Substitutions in a nanobody designed against gp17

The target was the tail completion protein gp17 from Sphingomonas.

Target sequence: MSAGNWLVASVMAHLDENPALAPLRLFDFVPSRFSYPWAHVEDASLSAIDGAGVRGRVGTLAIQCRDAGERPTRLRTLVARLEEQMEALDPDLGEGWRLGGCALAGSRIVRGKDEWVARSVWAVRVFRVN

Starting nanobody, numbered sequentially along the chain: QVQLVETGGGLVQAGGSLRLSCATSGFTFSRYLAGWYRQAPGKERELVASIARKGGTYYADSVKGRFTISRDNAKNTISLEMNSLKPDDTAVYYCNINNRTSPDGENWGQGTQVTVSS

Co-folded model of the target and the binder:
């Protein structure tokens, strides 16, 4: 698995352990059938930045959350919980990959056609010592 | 396939207690976050309590201190002990297991009615 794949898998498992996020249906793909609210942990967008004895990857991870309703009140609450939960992500991602940094780079909620869409973007750095 | 059956509802006086139970089948229960939700007439379904795979719990502020969620992985059941019930607790109560990897993973039972008279 790539560094990005380990990162996404780690985020999925980490969010799934928070009982305060229970209503949020969590996917690492866009589902064909779902109920609101739901979230999609997107594939990471990483670039290599290797050094002597170290493999590095730097870039972004985005998480979209979606909800129905006239107001995004429930969505705002769940996004705040998710963003706080991400601060405690275990740096051991798997296969020797480690999280060097994970910081919220942007967060906004917009009205779609029949839904609210939140997108949280995370600046990430990961590395593996050879 | 996946089945969820809620029991234990009924009519109770304010200040009373009830114990709801949810029997689950058709999946590996112990791998998933589980929760109790409720829906009153004209309101959206809301989370009441949840329990993570490792036993961490969450309670809505409106029920904290009065309700207790538990799970029995050997019996594939989730329970909700409800004490000091109030008329505002009147709703249909549903259990849900959050199977997040299936596109068809929305699994709700029929619910059980809880009515709390003043």
């Amino acid at each position: 698995m790539s560094a990005g794949n380990w990162l996404v898998a780690s985020v999925m498992a980490h969010l799934d352990e928070n009982p305060a996020l229970a209503p949020l249906r969590l996917f690492d793909f866009v589902p064909s059938r779902f109920s609101y609210p739901w979230a999609h942990v997107e594939d990471a967008s990483l670039s290599a930045i290797d050094g002597a004895g170290v493999r590095g990857r730097v870039g972004t991870l985005a998480i979209q959350c979606r909800d129905a309703g006239e107001r995004p009140t429930r969505l705002r609450t769940l996004v705040a919980r998710l963003e706080e939960q991400m601060e405690a992500l275990d740096p051991d991602l798997g296969e020797g990959w480690r999280l060097g940094g994970c910081a919220l780079a942007g967060s906004r909620i917009v009205r779609g056609k029949d839904e609210w869409v939140a997108r949280s973007v995370w600046a990430v750095r990961v590395f593996r010592v050879n | 396939q996946v089945q969820l059956v809620e029991t234990g509802g009924g009519l109770v006086q304010a200040g009373g207690s009830l114990r709801l139970s949810c029997a689950t089948s058709g999946f590996t229960f112990s791998r998933y976050l589980a929760g109790w939700y409720r829906q009153a007439p004209g309101k959206e379904r809301e989370l009441v309590a949840s329990i993570a795979r490792k036993g961490g719990t969450y309670y809505a502020d409106s029920v904290k201190g009065r309700f207790t969620i538990s799970r029995d992985n050997a019996k594939n059941t989730i329970s909700l002990e409800m004490n000091s019930l109030k008329p505002d607790d009147t709703a249909v109560y549903y259990c849900n297991i959050n199977n997040r990897t299936s596109p068809d993973g929305e699994n709700w039972g029929q619910g059980t009615q809880v009515t709390v008279s003043s």

Every structure and outcome here was computed, and no affinity was measured.

We began with Y58V+N99E+G105W. Binder Y58, in CDR2, lay against target P19 and A20 and hydrogen-bonded to R81. In CDR3, N99 grazed target R25 and the G105 backbone bonded to it. Under this variant, predicted interaction was strongly disfavoured. No reliable pose emerged, so the cause was unclear.

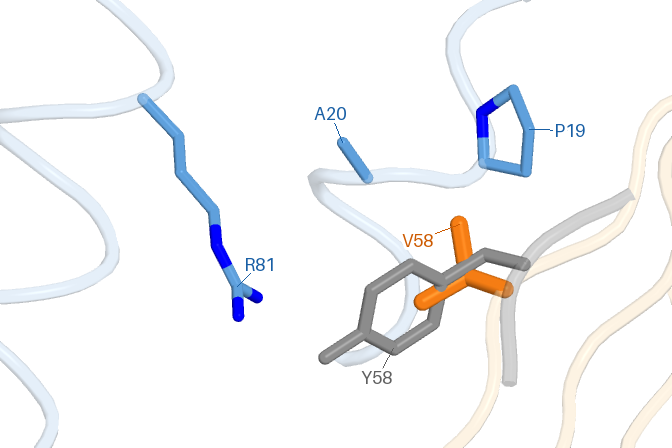
Y58V near target P19, A20 and R81, with the old side chain gray, the new one orange and target residues blue. Each close-up shows one of several predicted models, with close polar atoms joined by dashes; only those that persist from model to model count as bonds in the text.

Y58L+S102D+D104S replaced the same tyrosine, along with S102, which brushed target F27, and D104, which rested on target R33. The change badly hurt predicted binding, again leaving no dependable pose. Both variants had removed the ring at 58, a possible shared cause.

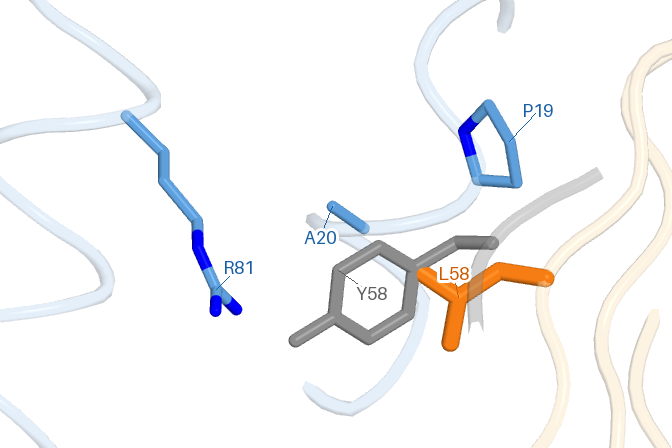
Y58L near target P19, A20 and R81.

Y58F+N98D removed that tyrosine's hydroxyl and put a charge on CDR3's N98, which leaned on target R25. This binder was predicted to be tighter and became the reference. F58 packed against target P19, A20 and R81, while D98 formed a salt bridge with R25 and binder E106 lost its own. Either substitution could have helped, but the hydroxyl appeared dispensable.

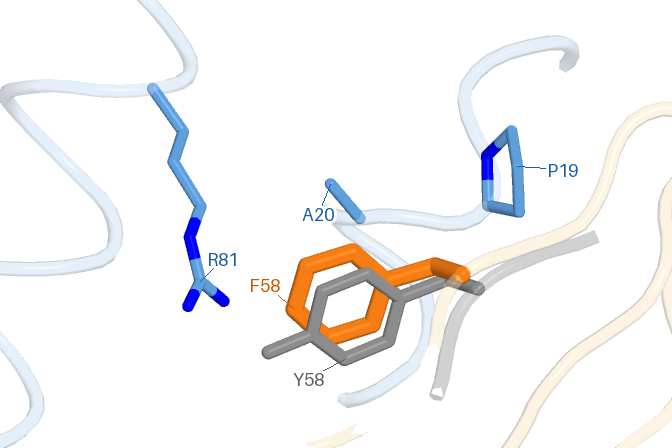
Y58F beside target P19, A20 and R81.

F58Y+G105R restored the hydroxyl beside target R81 and replaced a glycine that now only skimmed target R25. The pair strongly disfavoured modelled binding. The R81 hydrogen bond returned and the R105 backbone bonded to R25, but binder R100 lost backbone bonds to target D16 and L26. Since the starting design had accommodated tyrosine, I would suspect the arginine of disturbing CDR3.

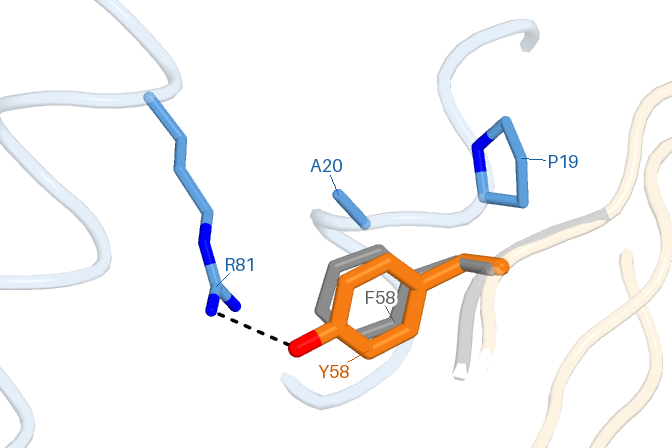
F58Y beside target P19, A20 and R81.

L33G+K54G removed two side chains: CDR1's L33, which sat against target P19 and A22, and CDR2's K54, which had no lasting contact. Predicted interaction was heavily disfavoured, and the binder found no convincing pose. Lost hydrophobic packing and floppier loops were both plausible reasons.

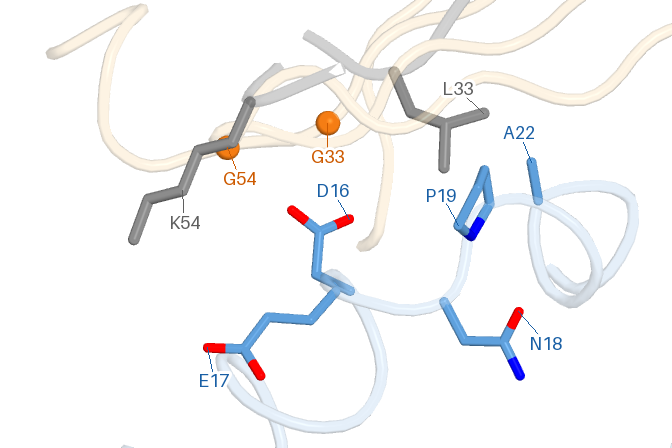
L33G+K54G near target D16, E17, N18, P19 and A22.

S102T+E106Y altered CDR3, where the S102 backbone bonded to target R25, and E106 lay against R25 and hydrogen-bonded to target S35. The change greatly hurt computed binding. Both hydrogen bonds disappeared, Y106 merely leaned on R25, and binder D98 sat near the like charge of target D16. The bulkier residues may have pushed the loop out of position.

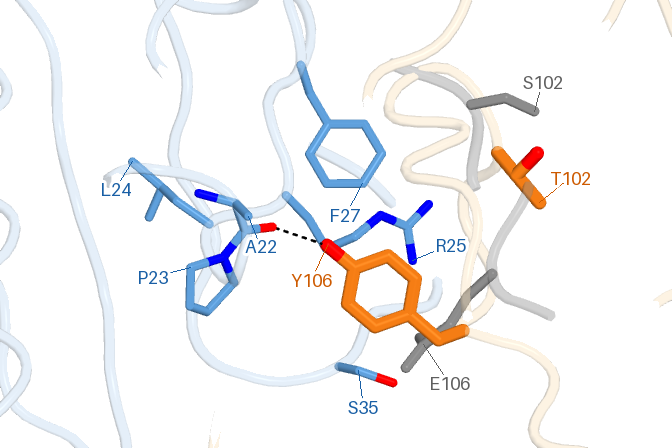
S102T+E106Y with target R25, F27 and S35.

T57I+D98L+N99S changed T57, at the edge of target P19, along with D98, salt-bridged to target R25, and N99, whose backbone bonded to that arginine. The binder was predicted to be looser than the reference. The pose shifted, with L98 against target D16, A22, L24 and L26, and S99 bonded to D16. The added packing apparently did not repay the lost polar contacts with R25.

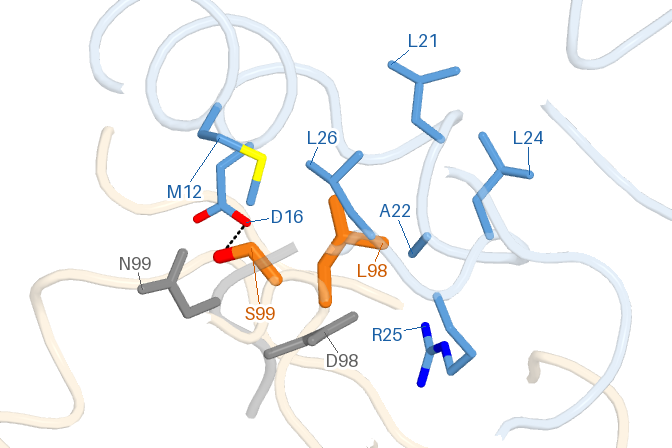
D98L+N99S with target D16, A22, L24, R25 and L26, the old binder overlaid on the new pose.

I51F+G56I enlarged two CDR2 residues that only brushed target P19. These substitutions weighed heavily against predicted binding. F51 remained peripheral, and I56 reached P19, but binder S50 stopped packing there. Crowding may have distorted the loop, though the contacts hardly explained so large a drop.

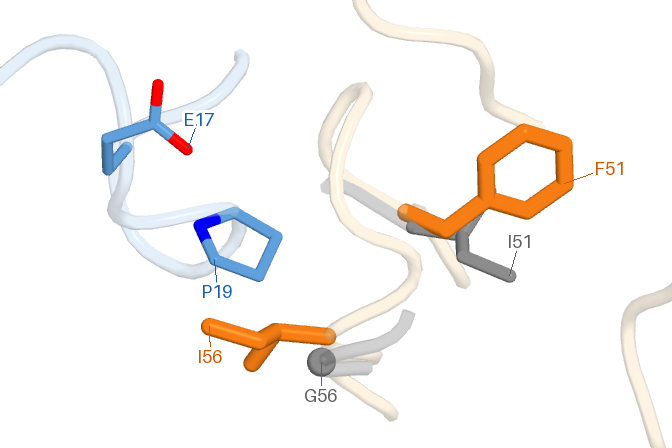
I51F+G56I near target E17 and P19.

S50D+F58L replaced S50, which hydrogen-bonded to the backbone of target P19, and the ring covering target P19, A20 and R81. Under this variant, modelled interaction was sharply disfavoured, with no trustworthy pose. Aspartate ordinarily cannot donate a hydrogen bond to a backbone carbonyl, so that may have compounded the loss of the ring.

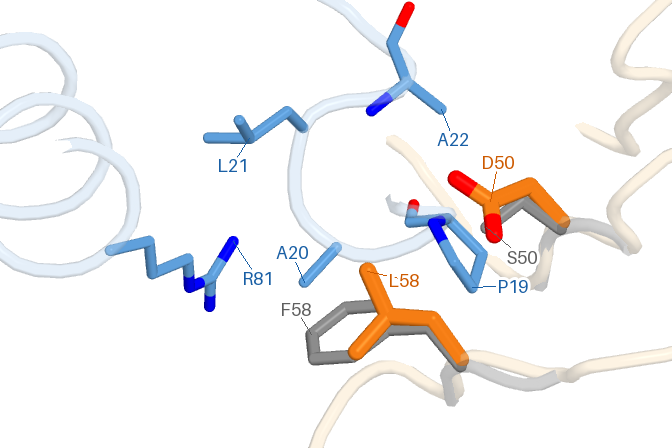
S50D+F58L near target P19, A20 and R81, the variant overlaid on the earlier design's pose.

I97E+D98N+E106Q rearranged CDR3's charges. I97 had no steady contact, D98 paired with target R25, and E106 touched target R25 and S35. The change helped predicted binding and gave us a new reference. The E97 backbone and Q106 both bonded to R25, as did N98, which also reached the backbone of target A22 and L24. Q106 packed on target F27, R33 and F34 too. Amides both donate and accept hydrogen bonds, which may have suited this mix of arginine and exposed backbone, although no substitution was isolated.

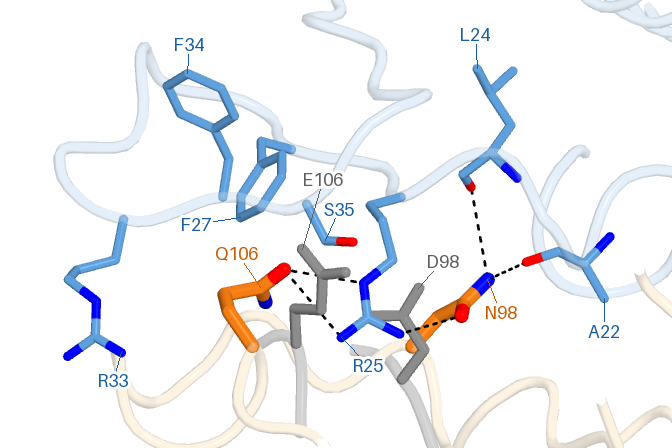
D98N+E106Q with target A22, L24, R25, F27, R33 and F34, the old binder overlaid on the new pose.

L33I+N96L changed the leucine now touching target D16, N18, P19 and A22, and an asparagine bonded to target R25. This binder was expected to be looser. I33 kept all but N18, whereas L96 scarcely reached R25, and binder E97 lost its bond there too. Thinning the polar network around R25 was the likelier cost.

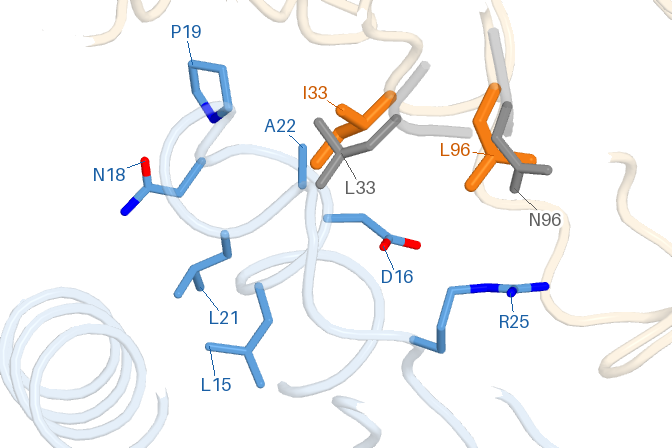
L33I+N96L with target D16, N18, P19, A22 and R25.

T28I+L33I+G56S combined the same leucine substitution with changes at T28, which had no stable contact, and G56, which grazed target P19. Together they disfavoured predicted binding. I28 made no steady contact, S56 just brushed target E17 and P19, and I33 held only P19 and A22. Binder Y37 and N96 lost hydrogen bonds to target A22 and R25, perhaps outweighing gains elsewhere.

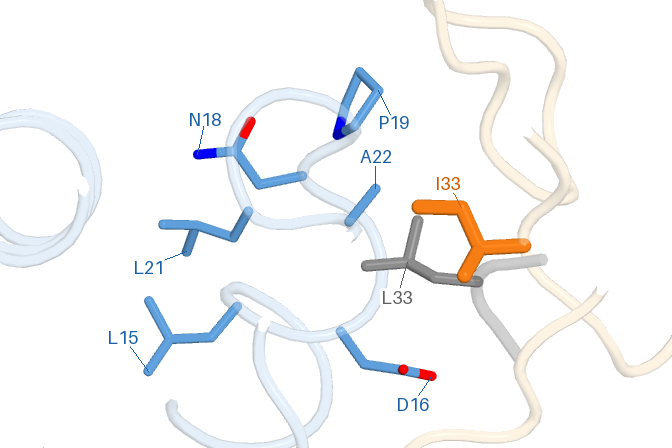
L33I with target D16, N18, P19 and A22.

L33I+T101D again replaced the leucine over target D16, N18, P19 and A22, this time alongside a CDR3 threonine with no lasting contact. Predicted interaction was favoured, and this variant became the reference. I33 packed on D16, P19 and A22, while D101 still held nothing steadily, so the contacts did not explain the gain. Notice that L33I had now accompanied both better and worse predictions, suggesting that its companions mattered.

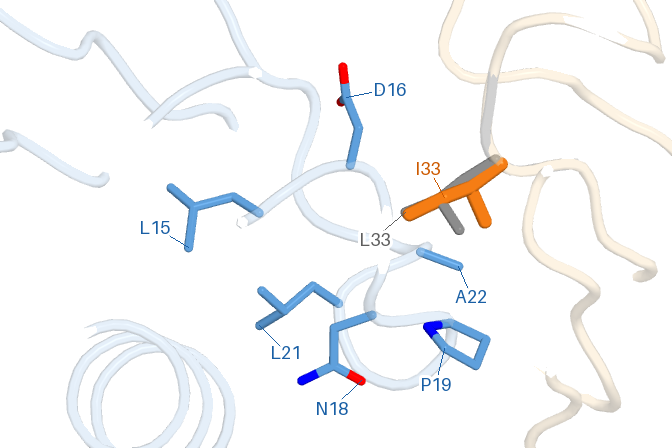
L33I beside target D16, P19 and A22.

N98R+R100K replaced N98, which bonded to the target's A22 backbone and rested on R25, and R100, which touched target M12 and F27, paired with D16 and bonded to the L26 backbone. The change hurt computed binding. R98 took over the D16 salt bridge and bonded to the target's L24 backbone, but K100 kept no steady contact. Charge alone seemed a poor substitute for arginine's broad, flat tip.

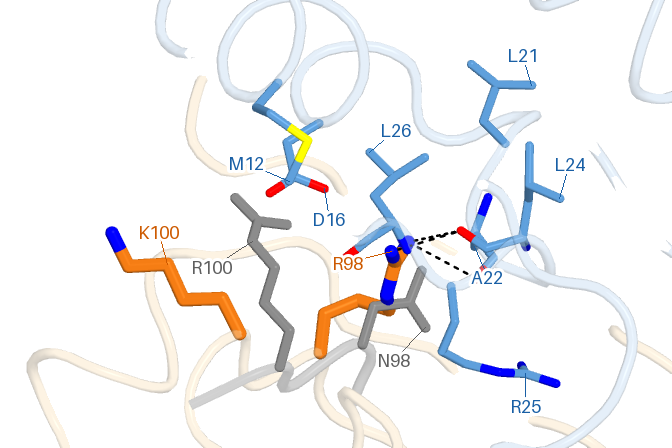
N98R+R100K with target M12, D16, A22, L24, R25 and L26.

I33T+K54R+P103S changed I33, against target D16, P19 and A22, K54, now paired with target E17, and P103, against target R33. The binder was predicted to be looser than the reference. R54 kept the salt bridge and T33 gained hydrogen bonds to D16, but T33 lost P19 and S103 lost R33. Reduced nonpolar packing was a plausible explanation.

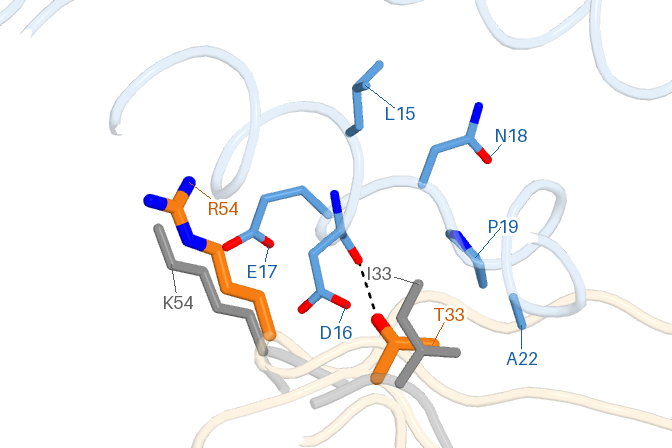
I33T+K54R with target D16, E17, P19 and A22.

F58M+Q106S replaced the ring over target P19, A20 and R81, and the glutamine against target F27, R33 and F34. The pair disfavoured modelled binding. M58 no longer reached R81, and S106 only skimmed target R25, F34 and S35. Both probably covered too little surface.

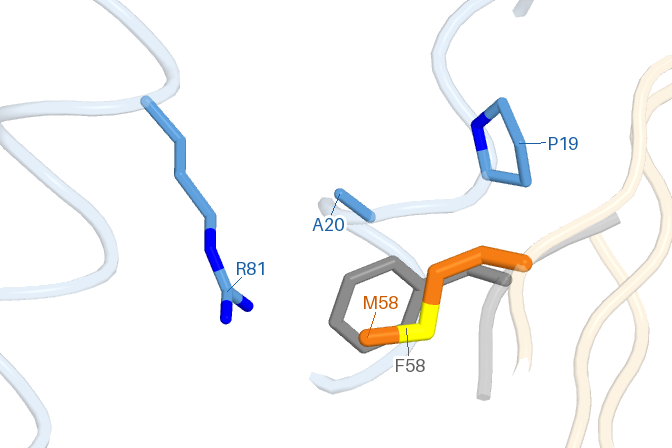
F58M with target P19, A20 and R81.

The best design overall was therefore the L33I+T101D variant, predicted to bind far better than the start, with a confidently modelled interface. It carried L33I+Y58F+I97E+T101D+E106Q, position 98 having returned to asparagine.

Final sequence: QVQLVETGGGLVQAGGSLRLSCATSGFTFSRYIAGWYRQAPGKERELVASIARKGGTFYADSVKGRFTISRDNAKNTISLEMNSLKPDDTAVYYCNENNRDSPDGQNWGQGTQVTVSS

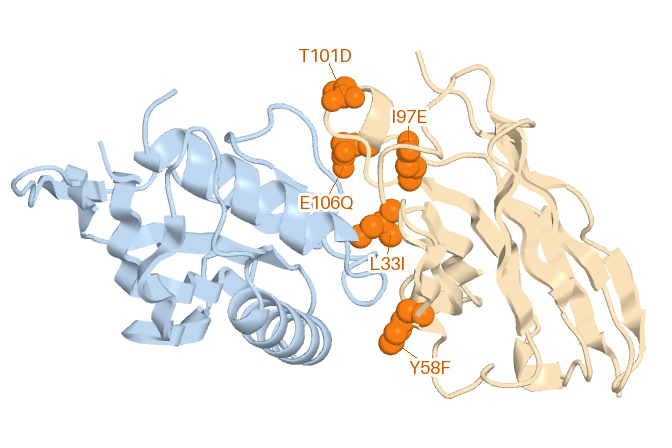
The final complex, target pale blue and binder pale orange, with side chains that differ from the start as orange spheres.

So what did this target want? Around its P19 to P23 loop, the predictions favoured an aromatic ring at binder 58, with phenylalanine in the best design, and isoleucine or leucine at 33. They favoured keeping the small hydrogen-bond donor S50, with framework Y37 and L47 completing that patch and K54 facing target E17. Around target R25 they favoured a polar network of binder N96, the E97 backbone and N98. Binder R100 linked target M12, D16, L26 and F27, while P103, D104 and Q106 gathered around target R33.

The predictions argued against losing the ring at 58, putting glycine or threonine at 33, leucine at 96 or 98, or lysine at 100, and against bulk at 51, 56 and 105. Because every variant combined substitutions, each preference remained an inference.